# Side-chain replacements in a nanobody directed at levodione reductase

The target was levodione reductase from Aspergillaceae.

Target sequence, possibly a single domain: MDRNNSVDSLTDEMWDRCIAINLTAPVKLMREVIPIMREQKSGSIVNVGSKAATSGAASGVAYTASKHGLIGATKNVAWRYKQEGIRCNAVCPGGKKIRSMEYKPLKK

Starting nanobody (both chains numbered sequentially): QVQLQESGGGLVQAGGSLRLSCAASGRTDSIILMGWFRQAPGTEREFVAAISWSGVSLYYADSVKGRFTISIDKAKNTVYLQMNSLKPEDTAVYYCAAGSTFRRSGKFDYWGQGTQVTVSS

Co-folded model of the target and the binder:
């Protein structure tokens, strides 16, 4: 997770592990939880972002890609389920204390 | 093959706080998601909160967001639910649950016995 690898030092193993942990797993878990929230017609998903989710200069290439991808997935889930009382946001623990970076649900 | 033991329930006045704990044992290497559900008498079991085992994703019911915080201590195989600003409507038996694989979509495979939380007005 905390690897600061350049693209020319990146191994397949580092890339695959980073994507699996930071992008694939959260997406699969949203898939598992969404049916529960849809049944209740309510719920809030909070994915843990990073400065690397919005900046290309904050971390290594795999981590940066995975966190940008998580923001994309967060936005898509937010858009798809907004009419069903489900919110999906990403928050970014900041450098000072805790910073929140909340994405508004996409317009209806 | 995963056993879950809840603790920390009890009686508390409205506005108060409690922290629930759920210790997992057995084949804990298979856990990917842990969470809390609750059930009051005469109602269906309701989702409260969940956290991915990695801590990357948090999930809350709207009724508890901002008041309850879920967290995990992977070294102790324990998930916590910090419940603040408790209301009488939070009164329920709280169950810890764990999901062990993605292949069982929408299901938590393992459940604890439950711990009673009673919030007096």

All structures and outcomes described here came from prediction, and no affinity was measured.

## 1. Threonine in place of Leu58

With threonine in place of Leu58, in the binder's CDR2, computed binding went down. Leucine had formed a backbone-to-backbone hydrogen bond with Val46 in a target strand, whereas the mutant could not be placed reliably. Threonine has the same backbone groups, so the effect may have been indirect. The starting sequence remained the working design.

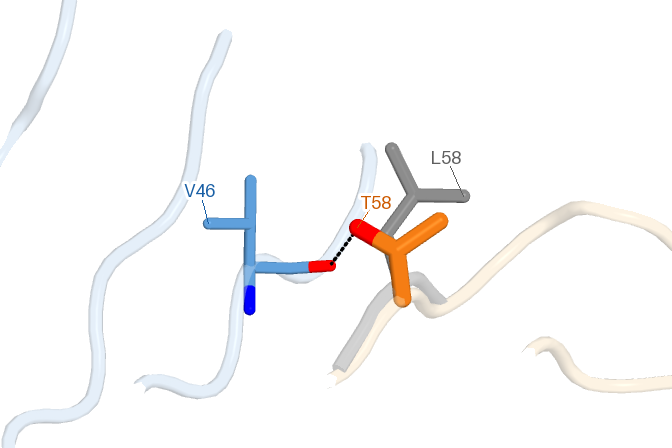
Threonine (orange) in place of binder Leu58 (gray), with target Val46 (blue). Throughout, dashed lines are the polar contacts of just the one model drawn; some don't hold up in repeat predictions, and the text doesn't count them.

## 2. Tyrosine in place of Ile32

Tyrosine in place of Ile32, in CDR1, was inferior by the score. Isoleucine had rested against Leu29 on a target helix, and the mutant had no dependable binding geometry. The larger ring may have fitted this aliphatic contact poorly.

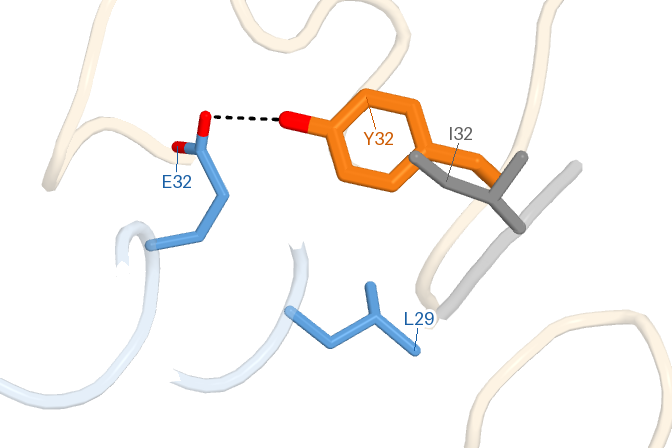
Tyrosine in place of binder Ile32, with target Leu29 and Glu32.

## 3. Glycine in place of Ser105

Glycine in place of Ser105, in CDR3, made the nanobody less likely to bind, by the model. Serine had only grazed target Glu32, yet without it the modelled complex became uncertain. Added loop flexibility was one possible cause.

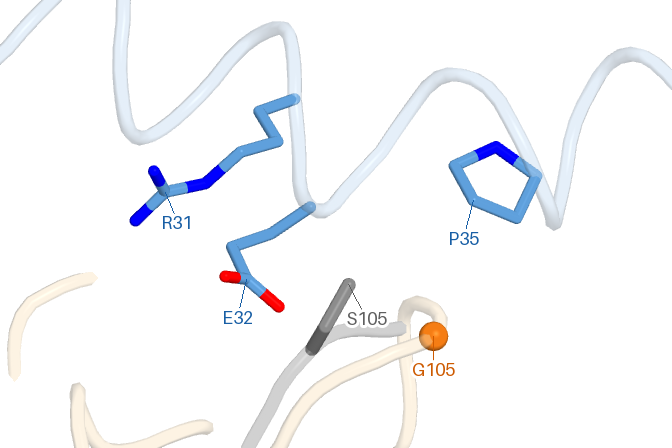
Glycine in place of binder Ser105, with target Arg31, Glu32 and Pro35.

## 4. Glycine in place of Ser57

Glycine in place of Ser57, in CDR2, lowered computed binding. Serine had hydrogen-bonded to Asn47 in the target strand, and no clear arrangement emerged for the mutant. Glycine may have loosened the segment that paired with this strand.

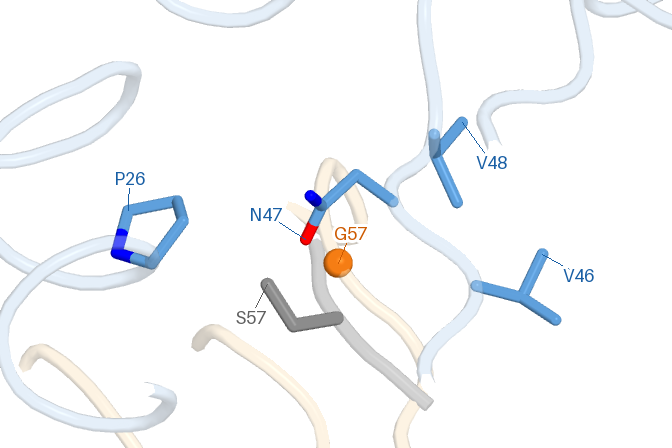
Glycine in place of binder Ser57, with target Pro26, Val46, Asn47 and Val48.

## 5. Histidine in place of Gly106

The mutant with histidine in place of Gly106, in CDR3, scored as inferior. The glycine backbone had hydrogen-bonded to target Glu32, while the mutant's position was left in doubt. A side chain here might have crowded the contact or disfavored a conformation open to glycine.

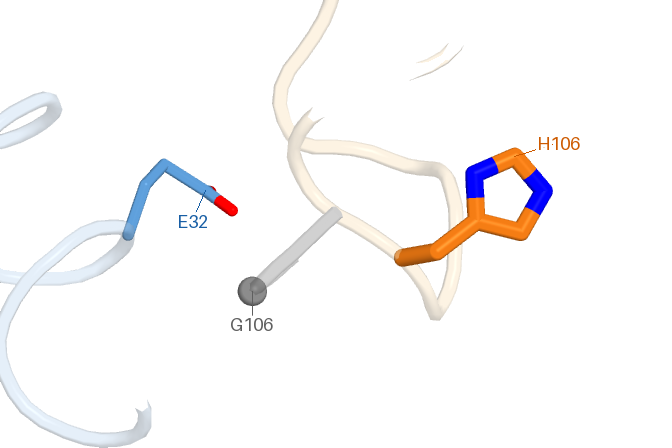
Histidine in place of binder Gly106, laid onto the earlier design's pose, with target Glu32.

## 6. Glutamate in place of Gly106

With glutamate in place of the binder's Gly106, computed binding fell. No trustworthy complex was obtained in which to look for the backbone bond to target Glu32. Repulsion between carboxylates may have contributed, but the histidine result suggested a broader preference for glycine.

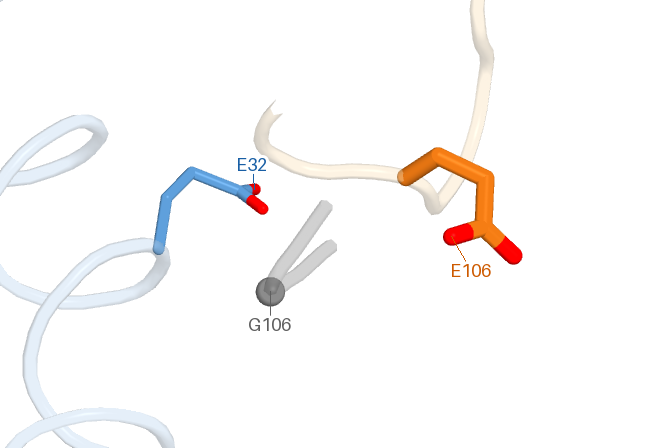
Glutamate in place of binder Gly106, laid onto the earlier design's pose, with target Glu32.

## 7. Lysine in place of Ser105

Lysine in place of the binder's Ser105 left computed binding about the same and was not kept. Like serine, lysine only brushed target Glu32, forming no salt bridge despite its opposite charge. Tolerance of lysine but not glycine suggested that backbone restraint mattered more here than side-chain chemistry.

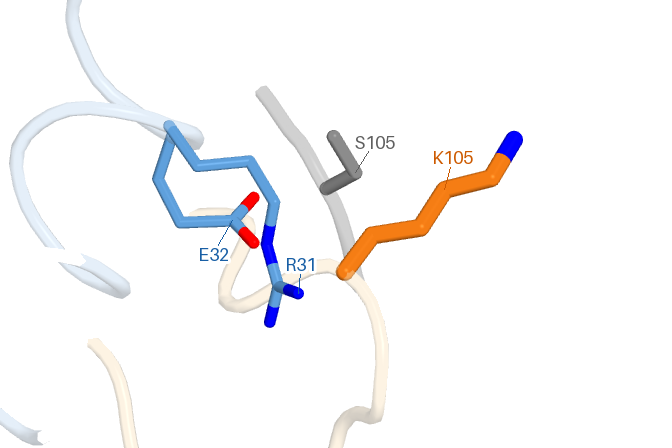
Lysine in place of binder Ser105, with target Arg31 and Glu32.

## 8. Aspartate in place of Ser57

Aspartate in place of the binder's Ser57 gave a mutant less likely to bind, by the model. Where serine had bonded to target Asn47, aspartate's contacts could not be assigned with confidence. Together with the glycine result, this suggested that a small, neutral side chain suited the strand pairing.

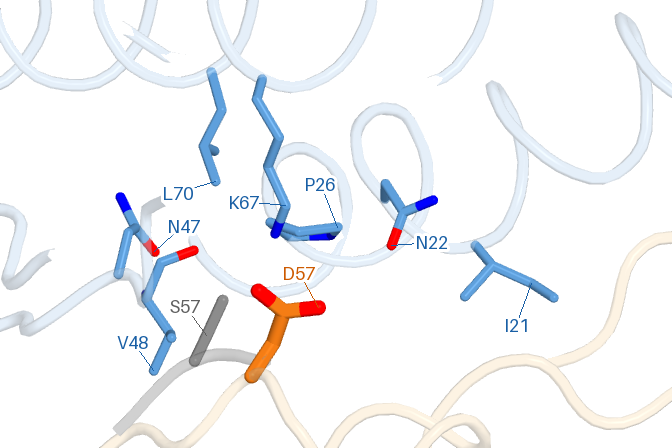
Aspartate in place of binder Ser57, with target residues including Pro26, Asn47 and Val48.

## 9. Phenylalanine in place of Tyr59

With phenylalanine in place of Tyr59, in CDR2, computed binding went up, and this mutant became the working design. Both rings lay against target Leu29, Met30, Val33 and Met37 on the helical side and Ile45 on the strand. As the partners were unchanged, the gain probably came from removing a polar hydroxyl, which is costly to bury among hydrophobic side chains.

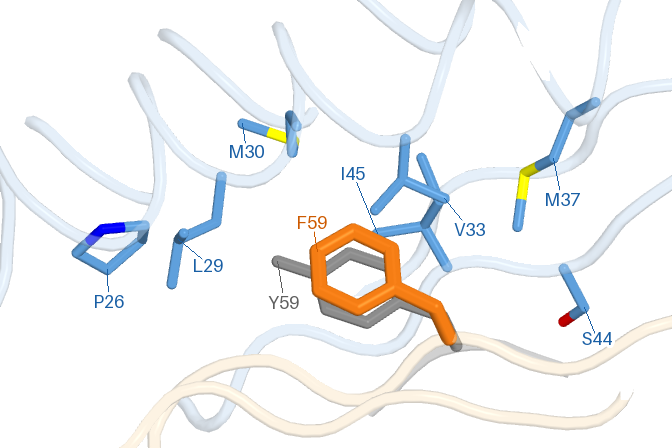
Phenylalanine in place of binder Tyr59, with target residues including Leu29, Met30, Val33, Met37 and Ile45.

## 10. Leucine in place of Val56

Leucine in place of Val56, in CDR2, was superior by the score and joined Phe59 in the working design. The backbone hydrogen bond with target Val48 persisted, while packing shifted from target Pro26 to Val48 itself. The longer side chain may have reinforced the strand pairing with a hydrophobic contact.

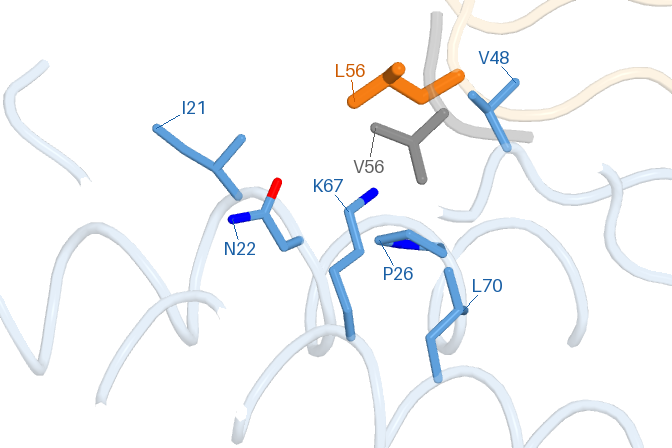
Leucine in place of binder Val56, with target residues including Pro26 and Val48.

## 11. Threonine in place of Leu56

Threonine in place of the binder's new Leu56 reduced computed binding, so leucine stayed. The backbone bond with target Val48 survived, but the packing against it disappeared, as did a backbone hydrogen bond from binder Ser105 to target Glu32. Threonine, like valine, was probably too short to reproduce leucine's contact, and it was also more polar.

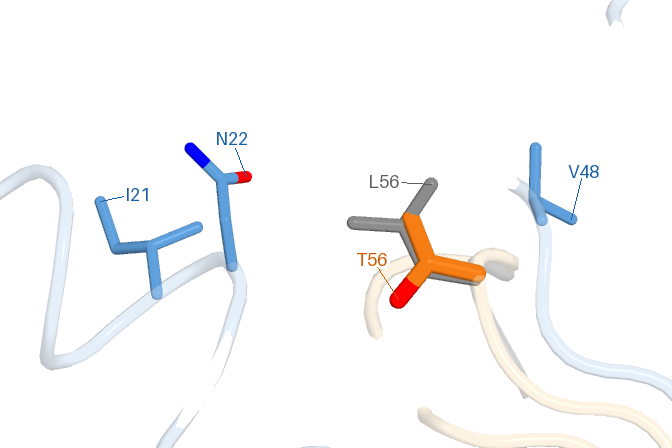
Threonine in place of binder Leu56, with target Ile21, Asn22 and Val48.

## 12. Lysine in place of Gly99

Lysine in place of Gly99, in CDR3, made binding more likely, by the model, and was carried forward. Glycine had made no lasting contact with the target, whereas lysine lay against target Glu32 and formed a salt bridge with it. This charge pairing apparently outweighed any cost of the accompanying loss of the hydrogen bond between binder Ser57 and target Asn47.

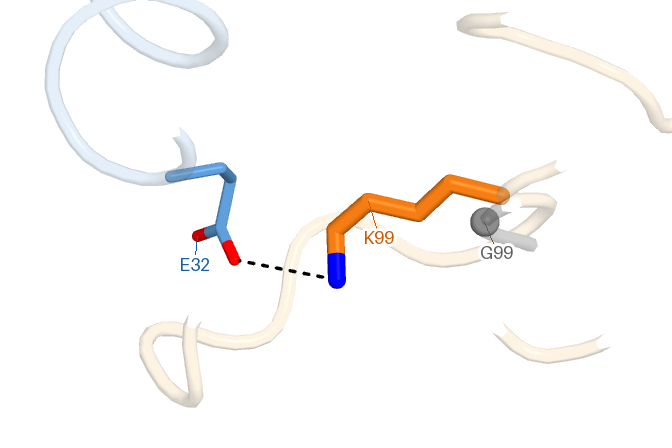
Lysine in place of binder Gly99, with target Glu32.

## 13. Valine in place of Leu58

Valine in place of the binder's Leu58 was inferior to the working design by the score and was dropped. The backbone bond with target Val46 held, binder Ser57 regained its bond to target Asn47, and binder Glu44 no longer lay near the like charge of target Glu39. These contacts did not explain the decline. Valine and threonine both branch at the beta carbon, so leucine's shape may have mattered.

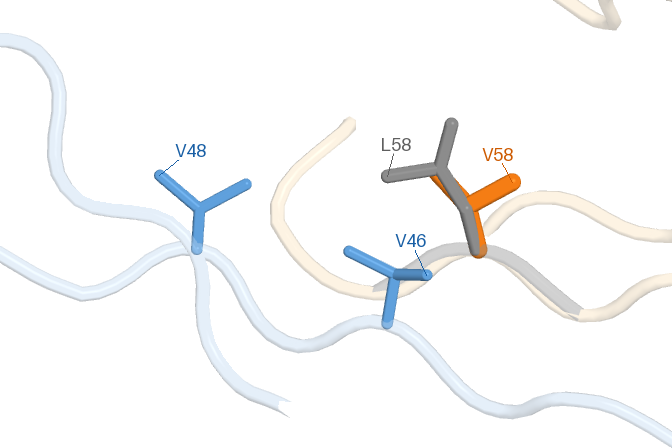
Valine in place of binder Leu58, with target Val46 and Val48.

## 14. Phenylalanine in place of Asp29

Phenylalanine in place of Asp29, in CDR1, was roughly equivalent by the score and was not adopted. Neither residue touched the target consistently. The close approach of binder Glu44 to target Glu39 disappeared, without evident benefit.

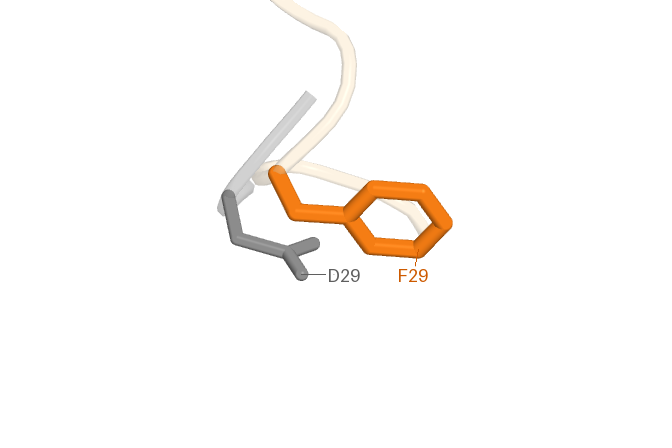
Phenylalanine in place of binder Asp29, with no target residue near enough to be drawn.

## 15. Glutamine in place of Arg104

With glutamine in place of Arg104, in CDR3, computed binding was essentially unchanged, and arginine was retained. Arginine had packed against target Arg31 despite their shared charge, while glutamine merely skimmed target Glu32. Relief of repulsion and loss of packing may have cancelled out.

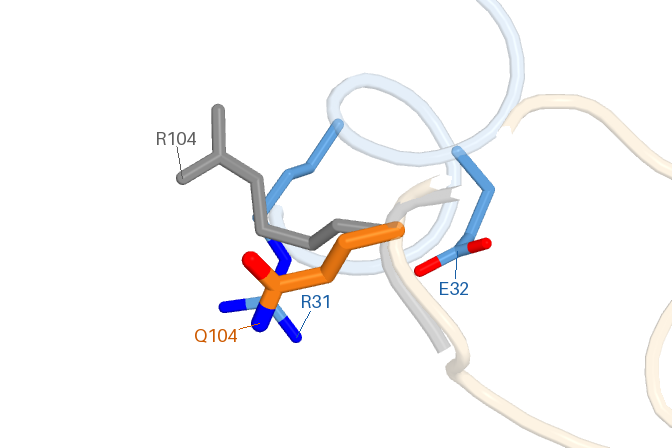
Glutamine in place of binder Arg104, with target Arg31 and Glu32.

## 16. Methionine in place of Leu33

Methionine in place of Leu33, in CDR1, left the nanobody about as likely to bind, by the model, and was not kept. It preserved leucine's contact with target Leu29 and also reached target Val33. The cost of ordering a more flexible side chain may have offset the extra packing.

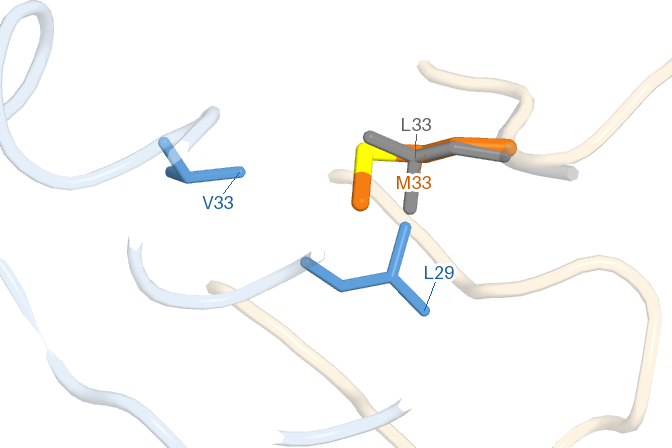
Methionine in place of binder Leu33, with target Leu29 and Val33.

## The final design and the target's preferences

The best design combined leucine in place of Val56, phenylalanine in place of Tyr59 and lysine in place of Gly99. It was far superior to the starting nanobody by the score, and its interface was predicted with confidence.

Final sequence: QVQLQESGGGLVQAGGSLRLSCAASGRTDSIILMGWFRQAPGTEREFVAAISWSGLSLFYADSVKGRFTISIDKAKNTVYLQMNSLKPEDTAVYYCAAKSTFRRSGKFDYWGQGTQVTVSS

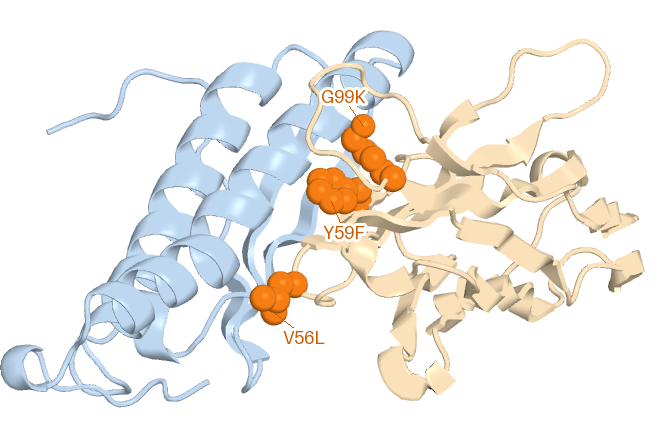
The final complex, with the target in pale blue, the binder in pale orange and its Leu56, Phe59 and Lys99 side chains as orange spheres.

The predictions favored a binder whose Leu56, Leu58 and Tyr60 paired, backbone to backbone, with target Val48, Val46 and Ser44, respectively. Leucine was the best residue tried at both 56 and 58. At binder position 59, an aromatic ring without a hydroxyl suited the target's hydrophobic patch between helix and strand.

On the target's helical surface, the model favored a long, positive side chain at binder position 99 to meet target Glu32. Hydrophobic binder residues also lined that surface, with Ile32, Leu33 and Phe102 against target Leu29 and Phe47 against target Ile36. Binder Asp62 added a salt bridge to target Arg87, although it, like Phe47, Tyr60 and Phe102, was never varied.

In the binder, the predictions argued against threonine or valine at 56 and 58, tyrosine at 32, glycine or aspartate for Ser57, glycine at 105, and histidine or glutamate for Gly106. Extra packing at 33, a positive charge at 105 and removal of the like charge at 104 brought no clear gain in computed binding.